# Mutations in a nanobody designed against a Bosea DUF6455 family protein

The target was a DUF6455 family protein from Bosea, possibly a single domain of it.

Target sequence: MFKRVQRQAGLFREMIERGCVDPGAAAKEDRGSAFAVAARLCLQCPHASACRNWLDSGVPGPAPGFCQNAAYLDHVSSISKAMIP

Starting nanobody, numbered sequentially along the chain: DVQLVESGGGLVQPGGSLRLSCAYSGSSFTVLMVDWYRQAPGKERELVAGILIGDGNYADSTNYADSVKGRFTISRDSAKNTVYLQMNSLKPEDTAVYYCNALAIVGFYLDNYWGQGTQVTVSS

The two are predicted to dock like this:
């Protein structure tokens, strides 16, 4: 069980990196607390295999519909892009 | 940043008990899970017990290696930012350096943070 949780933490880190999420953008979303909520969702996510496959595919675009964090990642990524001149 | 400090190790006879503590402190951090690992000389570090820390919506979840089930109990005190490992019915094969590991958010990074370890020696 806990080896799985550590692996899912890695998936969350990869999704954050892939979305180019800026810490300043994450800090603005619900004063930063949304980041912790998003992390907890990935640690308990039942779709780890599908998530791994999607990340490995390299297909550009937002996270797929099975991902409970798809909206969060899309929103914070959009804010991060708007912060870059 | 987050600092982890283990304590409570020592020398104990077979059948004895020890309680290890992992205290975490720092600024702007959230701990999501704490694991205890151990490493005996010449052996690989192995997972002993873990606690996935709940919030207002979820209860804590615990897990144990088969070798320690029924003898070790992991718990926490949220008021003190401390996780405990109660070790009962200790055996010579439990001799190791025990490390705590926190899966934590610091500065909008989710990563693992390690303590320095505490020695547990079970010997006659």
């Amino acid at each position: 069980m806990f080896k799985r949780v550590q692996r899912q933490a890695g998936l969350f880190r990869e999704m954050i990196e892939r979305g180019c999420v800026d810490p300043g953008a994450a800090a603005k979303e619900d004063r930063g607390s949304a980041f912790a909520v998003a992390a907890r969702l990935c640690l308990q996510c039942p779709h780890a295999s599908a998530c791994r496959n999607w990340l490995d595919s390299g297909v550009p675009g937002p996270a797929p519909g099975f991902c409970q964090n798809a909206a969060y990642l899309d929103h914070v990524s959009s804010i991060s892009k708007a912060m870059i001149p | 940043d987050v600092q982890l400090v283990e304590s409570g190790g020592g020398l104990v006879q077979p059948g004895g008990s020890l309680r290890l503590s992992c205290a975490y402190s720092g600024s702007s951090f959230t701990v999501l899970m704490v694991d205890w690992y151990r490493q005996a000389p010449g052996k690989e570090r192995e997972l002993v017990a873990g606690i996935l820390i709940g919030d207002g919506n979820y209860a804590d979840s615990t897990n144990y290696a088969d070798s320690v089930k029924g003898r070790f109990t992991i718990s926490r005190d949220s008021a003190k930012n401390t996780v405990y490992l109660q070790m009962n019915s200790l055996k010579p094969e439990d001799t190791a350096v025990y490390y705590c590991n926190a899966l934590a958010i610091v500065g909008f990074y989710l990563d693992n943070y390690w303590g320095q370890g505490t020695q547990v020696t079970v010997s006659s």

All structures and binding effects described here were predicted by computation rather than measured.

## 1. D55Y and L110I

In the starting design, which served as the first reference, CDR2 residue Asp55 formed a salt bridge with target Arg40. Leu110, in CDR3, lay against target Ala9 and Phe12 and made a backbone hydrogen bond to Arg13. If D55Y and L110I were made, binding would be expected to be severely compromised. No reliable complex emerged, and the reference stood. Losing the charge pair, or branching the side chain closer to the backbone at position 110, could each have been responsible.

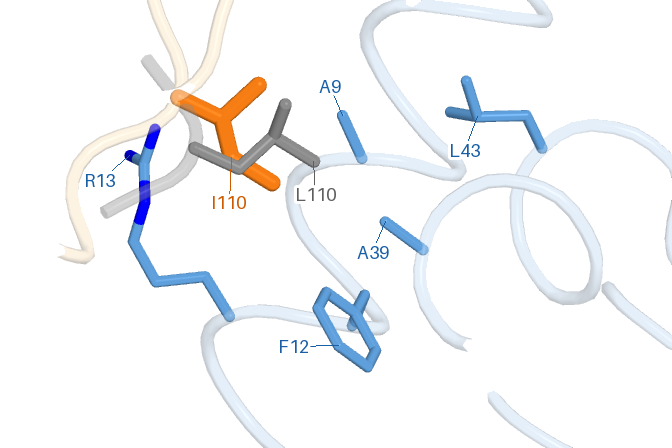
L110I beside target Ala9, Phe12 and Arg13, with the old side chain gray, the new one orange and target residues blue. Throughout, dashed lines are the polar contacts of just the one model drawn; only those that persist from model to model count as bonds in the text.

## 2. I105G and F108G

In CDR3, Ile105 rested on target Phe35 and Ala36, while Phe108 spread across Pro23, Ala26, Ala27, Gly32 and Phe35. The I105G/F108G form was predicted to grip the target more tightly and became the reference. The glycines only grazed the target, and binder Met33 left target Phe2. However, binder Thr30 now reached target Ala36, Tyr109 reached Pro23, and Leu110 reached Phe35. A less bulky, more flexible loop may have let these residues settle.

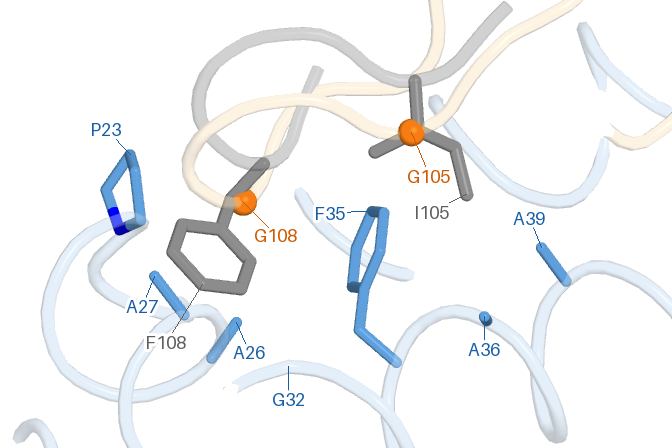
I105G and F108G near target Pro23, Ala27, Phe35 and Ala36.

## 3. G108Y and Y109E

Binder Gly108 skimmed target Pro23, Ala26, Ala27 and Phe35, and Tyr109 leaned on Pro23. Carrying G108Y and Y109E, the nanobody was predicted to be a far weaker binder than the reference, which was retained. Its position on the target was uncertain. The pair restored bulk to the loop and put a charge beside nonpolar proline, either of which might have been unfavorable.

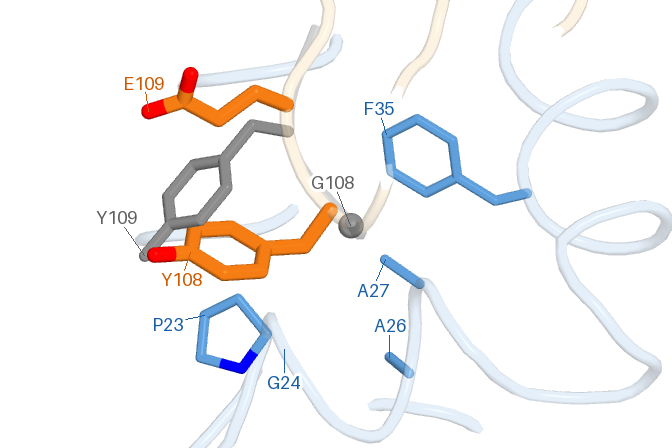
G108Y and Y109E near target Pro23, Ala26, Ala27 and Phe35.

## 4. T30N and G54E

Thr30 of CDR1 contacted target Ala36, and Gly54 of CDR2 brushed target Arg40. The predicted binding outlook for T30N with G54E was strongly negative, and neither was kept. No dependable binding mode was found. Glutamate could in principle pair with arginine, but it may have restricted the loop, while asparagine lacked threonine's methyl group for nonpolar contact.

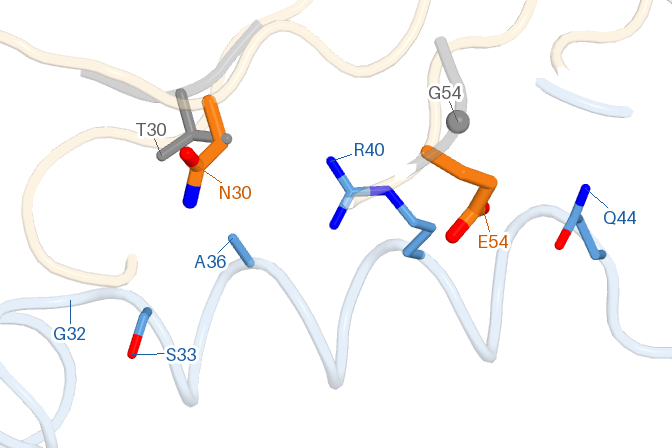
T30N and G54E, overlaid on the reference pose, near target Ala36, Arg40 and Gln44.

## 5. G54N, L103F and G108E

Binder Gly54 lay lightly against target Arg40, and Gly108 against the patch around Ala26 and Phe35. Leu103, in CDR3, touched target Ala9 and Leu43. The G54N/L103F/G108E variant was expected to bind much less avidly than the reference and was dropped. It could not be placed with confidence. Crowding by phenylalanine, a charge against the nonpolar patch and the loss of glycine flexibility were all plausible causes.

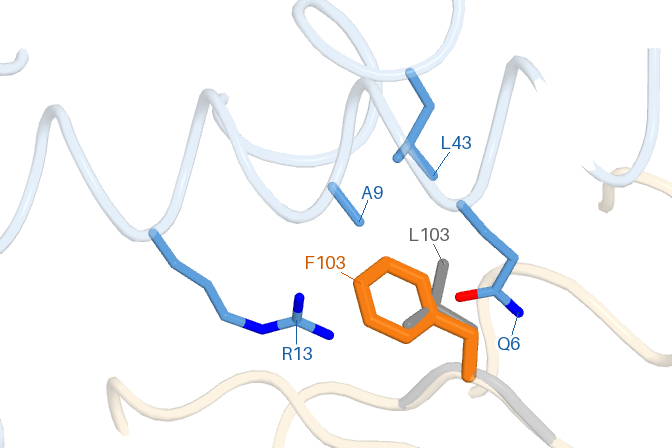
L103F, overlaid on the reference pose, near target Ala9, Arg13 and Leu43.

## 6. L32Y, D35Y and L110D

In CDR1, Leu32 met target Leu43, and Asp35 grazed target Phe2 and Gln6. Binder Leu110 contacted target Ala9, Phe12, Phe35 and Ala39 and hydrogen-bonded to Arg13. If L32Y, D35Y and L110D were introduced, predicted binding would suffer greatly, so the reference was unchanged. No credible pose resulted. Burying aspartate among hydrophobic side chains would be costly, although the two large tyrosines may also have interfered.

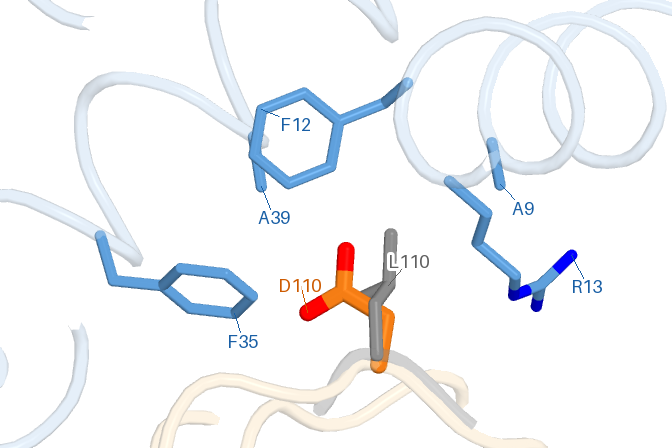
L110D, overlaid on the reference pose, among target Ala9, Phe12, Arg13 and Phe35.

## 7. L32V and L52T

Binder Leu32 and Leu52, the latter in CDR2, contacted adjacent helical residues of the target, Leu43 and Gln44 respectively. The L32V/L52T form was expected to grip far less tightly and was set aside. Its placement was unresolved. Both replacements were shorter and branched at the β-carbon, so they may have failed to reach the helix.

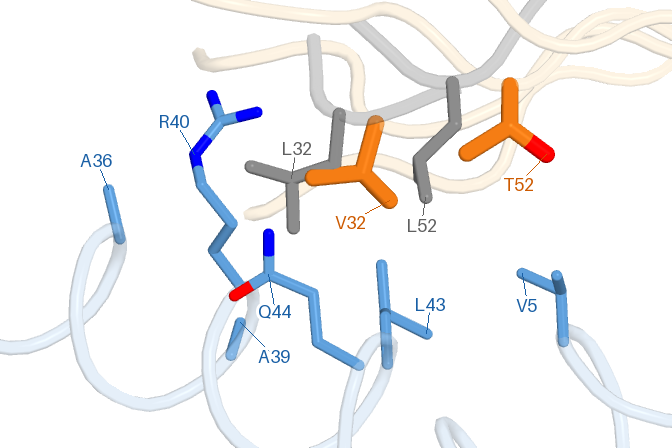
L32V and L52T near target Arg40, Leu43 and Gln44.

## 8. G108F and Y109L

Binder Gly108 made only glancing contact around target Ala26 and Phe35, while Tyr109 rested on Pro23. With G108F and Y109L, the nanobody was modelled as a weaker binder than the reference, which remained. Phe108 contacted target Ile16, Pro23, Ala26, Ala27, Phe35 and Val76, but Leu109 merely brushed Phe35. The broader contact at position 108 may not have repaid the loss of the tyrosine or of loop flexibility.

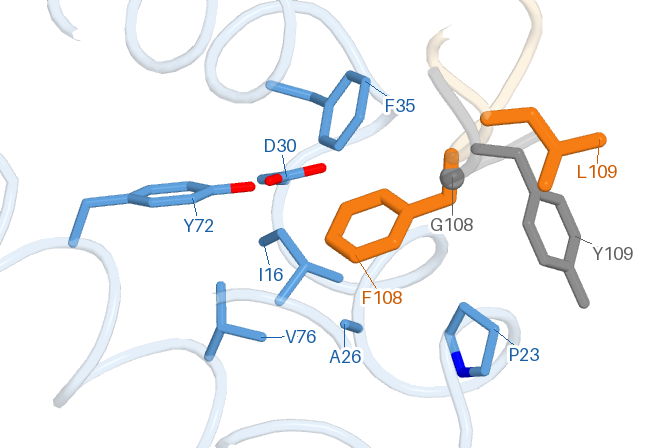
G108F and Y109L near target Ile16, Pro23, Phe35 and Val76.

## 9. Y58F, L103H and Y109R

Tyr58 of CDR2 grazed target Gln44. Binder Leu103 touched target Ala9 and Leu43, and Tyr109 touched Pro23. For Y58F, L103H and Y109R together, the computed binding outlook was very poor, and none was carried forward. The complex was not reliably modelled. Histidine and arginine brought polar groups to nonpolar contacts, which seemed a likelier cause than the missing hydroxyl at position 58.

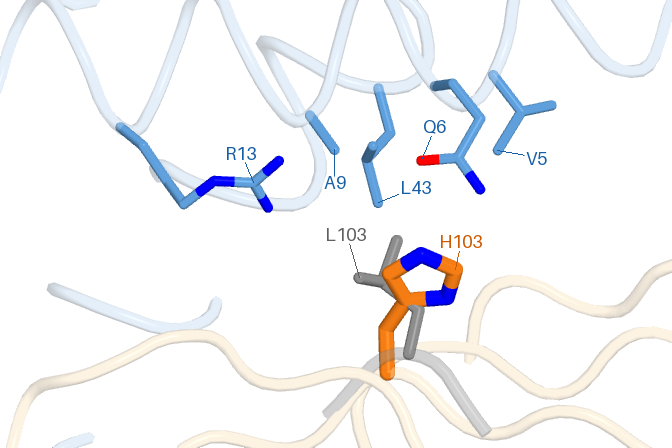
L103H near target Val5, Ala9 and Leu43.

## 10. M33A and N101T

Met33 of CDR1 lay against target Val5 and Gln6, and Asn101, at the base of CDR3, just reached Gln6. The M33A/N101T variant was predicted to bind more avidly than the reference and replaced it. Ala33 only skimmed Val5 and Thr101 had no consistent target contact, but binder Leu32 regained the contact with target Arg40 seen in the starting design. Removing the long methionine may have let CDR1 sit better, although its effect was not isolated.

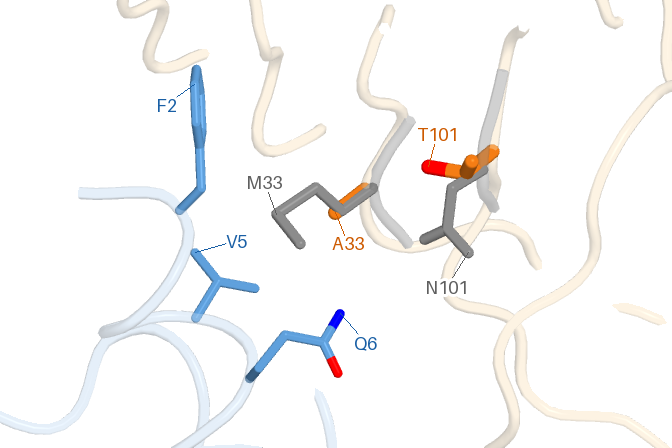
M33A and N101T near target Phe2, Val5 and Gln6.

## 11. V31I, G105V and N112G

Binder Val31, in CDR1, lightly touched target Arg40, and Gly105 lightly touched Phe35. Asn112, in CDR3, hydrogen-bonded to target Gln6. If V31I, G105V and N112G were combined, binding would be expected to be badly impaired, so the reference was kept. No trustworthy pose was obtained. The mutations added bulk at two sites and removed a hydrogen bond, but this trial could not separate those effects.

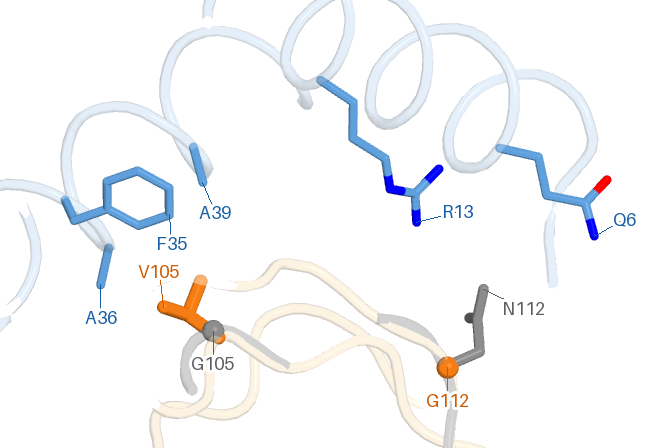
G105V and N112G near target Gln6, Phe35 and Ala36.

## 12. I53E and Y58L

In CDR2, Ile53 made a backbone hydrogen bond to target Arg40, and Tyr58 rested on target Leu41 and Gln44. The I53E/Y58L form was predicted to hold the target much less tightly and was not retained. Glu53 only brushed Arg40 and Gln44, without the hydrogen bond or a salt bridge, and Leu58 made similarly faint contact. Because the lost bond involved the backbone, the loop had probably shifted.

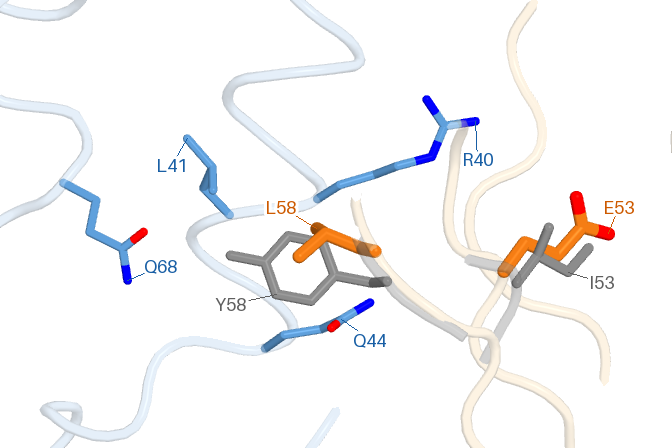
I53E and Y58L near target Arg40, Leu41 and Gln44.

## 13. G50S, Y109S and D111P

Gly50 of CDR2 grazed target Phe2. In CDR3, Tyr109 contacted target Pro23 and Asp111 skimmed Arg13. Carrying G50S, Y109S and D111P, the nanobody was computed to be a weaker binder, and the reference stayed. Binder Ser50 and Ala65 now met target Phe2, Ala33 met Val5, and Leu47 met Lys3. However, Ser109 only grazed target Phe35, Pro111 had no stable contact, and Leu32 left Arg40. Gains at the target's N-terminus apparently did not offset these losses.

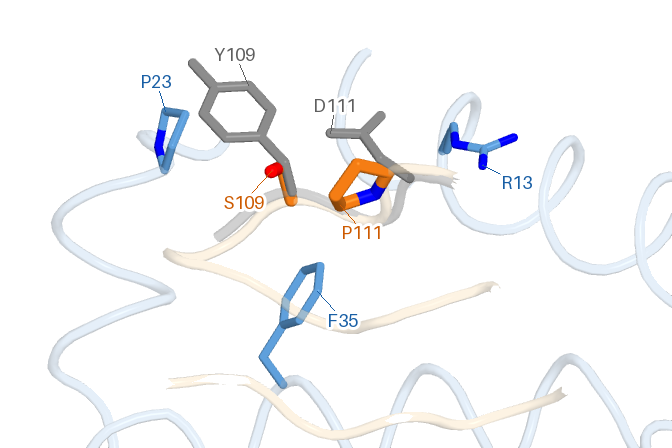
Y109S and D111P near target Arg13, Pro23 and Phe35.

## 14. T101N, G105V and N112G

Binder Thr101 had no persistent target contact, Gly105 brushed target Phe35, and Asn112 hydrogen-bonded to Gln6. The predicted binding outlook for T101N, G105V and N112G was positive, and this variant became the reference. Val105 settled on target Phe35 and Ala36, while neither Asn101 nor Gly112 held a steady contact. Binder Leu32 gained target Ala39 and Leu47 gained Met1, whereas Leu103 lost Ala9 and Leu110 lost Phe35 and Ala39.

Valine plausibly suited this nonpolar patch. Since trial 11 also contained G105V and N112G, its poor prediction pointed to Ile31, Thr101 or both in that setting.

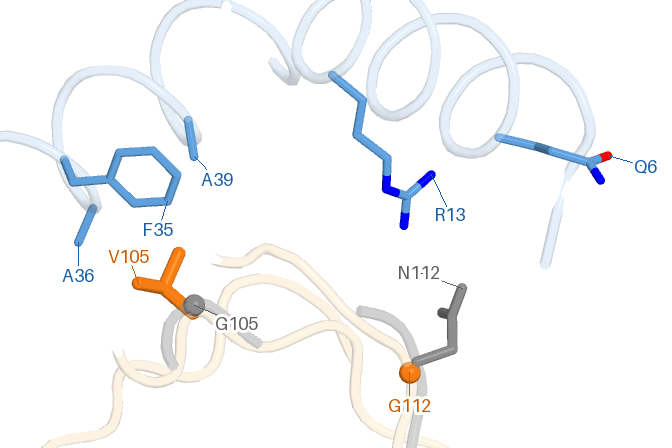
G105V and N112G with target Gln6, Phe35, Ala36 and Ala39.

## 15. L32I and V105A

Binder Leu32 contacted target Ala39, Arg40 and Leu43, and Val105 contacted Phe35 and Ala36. The L32I/V105A variant was expected to bind about as well as the reference, which was therefore kept. Ile32 exchanged Ala39 for Ala36, and Ala105 preserved valine's partners. Binder Val31 gained a backbone hydrogen bond to target Arg40 and Leu110 regained Ala39, but Leu103 lost Leu43. These modest aliphatic changes seemed to redistribute contacts without net benefit.

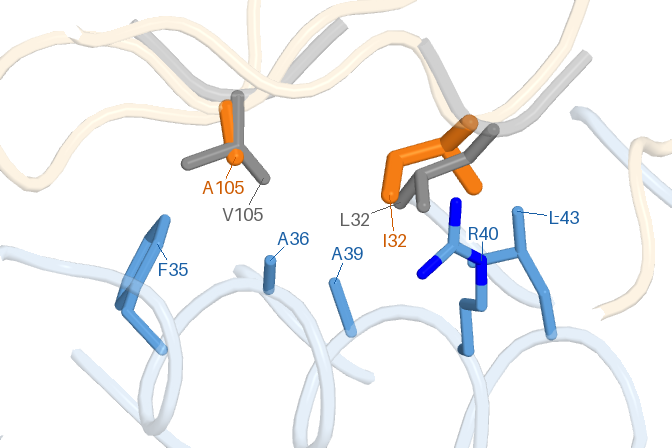
L32I and V105A near target Phe35, Ala36, Arg40 and Leu43.

## 16. D35N, G54M and Y58D

Binder Asp35 grazed target Met1 and Phe2, Gly54 skimmed Arg40 and Gln44, and Tyr58 rested on Gln44. If D35N, G54M and Y58D were made, predicted binding would be much reduced, and they were not adopted. Met54 lay against Gln44, Asp58 lacked steady contact, and Asn35 just reached target Gln6. Although binder Leu103 regained target Ala9, Leu32 left Arg40, and framework residues Tyr37 and Leu47 released Met1. These scattered losses suggested that the whole binder had shifted.

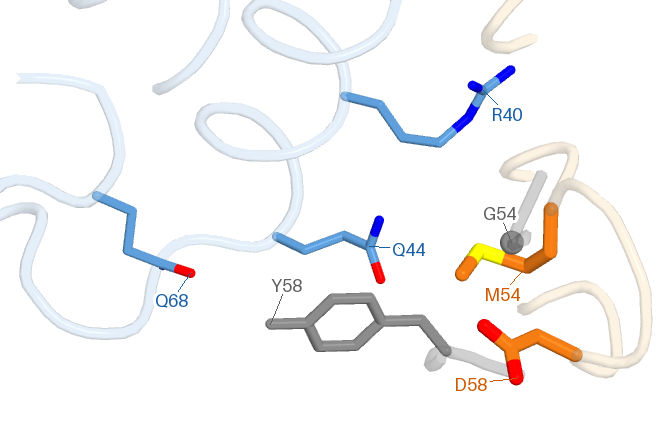
G54M and Y58D near target Arg40, Gln44 and Gln68.

## 17. V105F and G108V

Binder Val105 sat on target Phe35 and Ala36, with Gly108 lightly touching the adjoining patch around Ala26. The V105F/G108V form was expected to grip far more weakly, leaving the reference in place. No convincing complex was produced. Enlarging both residues may have overcrowded CDR3 against the target.

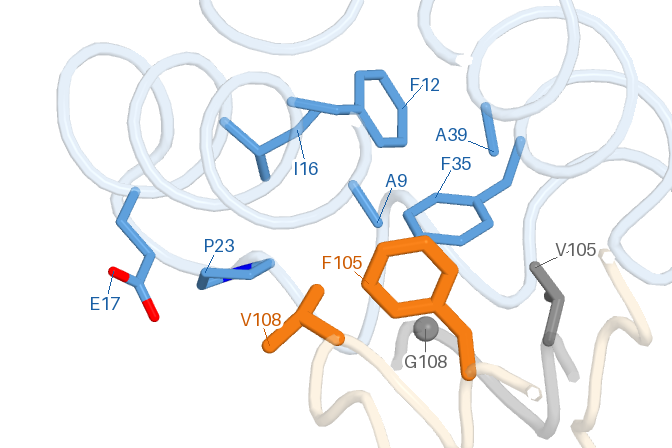
V105F and G108V near target Phe12, Pro23 and Phe35.

## 18. L32Y and G108L

Binder Leu32 lay on target Ala39, Arg40 and Leu43, while Gly108 skimmed Pro23, Ala26, Ala27 and Phe35. Bearing L32Y and G108L, the nanobody was predicted to be a far weaker binder, and both were discarded. Yet Tyr32 kept leucine's partners and added a hydrogen bond to the backbone of target Ala36, Leu108 filled out glycine's contacts, and Leu103 regained Ala9. Meanwhile, binder Thr30 lost target Ala36, Tyr37 lost Met1, and Leu52 lost Leu43. The larger side chains may have improved their own contacts at the expense of the overall fit.

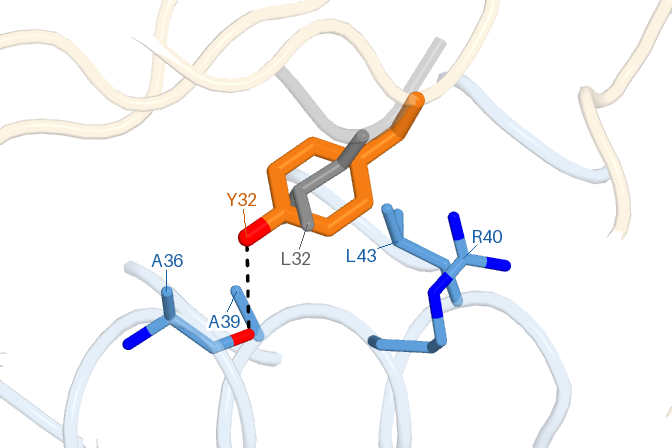
L32Y near target Ala36, Ala39, Arg40 and Leu43.

## 19. G108T, Y109F and D111E

In CDR3, Gly108 brushed the target patch around Ala27, Tyr109 leaned on Pro23, and Asp111 grazed Arg13. The modelled binding outlook for G108T, Y109F and D111E was strongly negative, and the reference was retained. Thr108 contacted Ala27, Phe109 had no lasting contact, and Glu111 still only grazed Arg13. Threonine may have reshaped the loop, or the tyrosine hydroxyl may have mattered, but the contacts did not settle which.

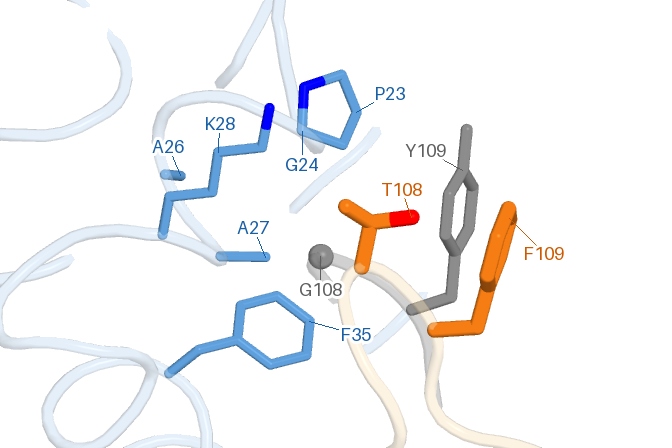
G108T and Y109F near target Pro23, Ala27 and Phe35.

## The best design and what the predictions favored

The best design came from trial 14 and differed from the start by M33A, I105V, F108G and N112G. It was predicted to bind far better than the starting nanobody, with moderate confidence in the modelled interface.

Final sequence: DVQLVESGGGLVQPGGSLRLSCAYSGSSFTVLAVDWYRQAPGKERELVAGILIGDGNYADSTNYADSVKGRFTISRDSAKNTVYLQMNSLKPEDTAVYYCNALAVVGGYLDGYWGQGTQVTVSS

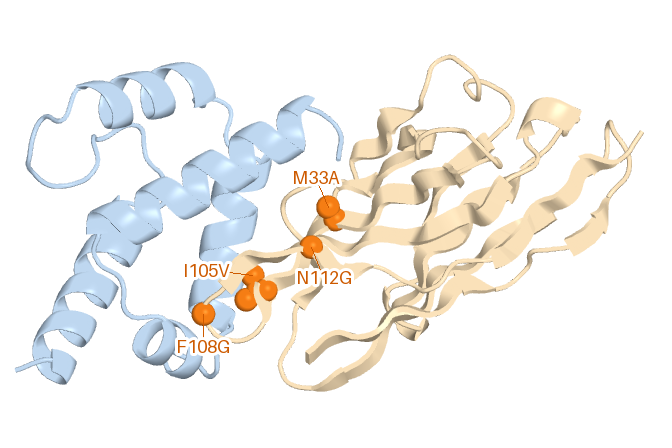
The final complex, with the target pale blue, the binder pale orange and side chains that differ from the start as orange spheres.

Because mutations were always combined, preferences at single positions remained inferences. Along the target helix from Phe35 to Gln44, the predictions favored moderately sized nonpolar binder residues: leucine or isoleucine at 32, leucine at 52 and 103, and valine or alanine at 105. Binder Thr30 and Tyr58 flanked these on target Ala36 and Gln44. Target Arg40 was held by the backbone of Ile53 and by Asp55, although the latter's initial salt bridge ended as a packing contact.

Elsewhere, the favored binder kept Leu110 against target Ala9 and Phe12, with its backbone bonded to Arg13, and Tyr109 against Pro23. Framework residues Tyr37, Leu47 and Asn63 held target Met1 and Phe2. Small residues were accommodated at binder positions 33 and 112, and every variant that replaced Gly54, Gly108 or Tyr109 was predicted to bind worse. The predictions thus favored compact hydrophobic contacts and flexible loops, and argued against aromatic bulk at 32, 103, 105 and 108 and against charges facing the target's nonpolar patches.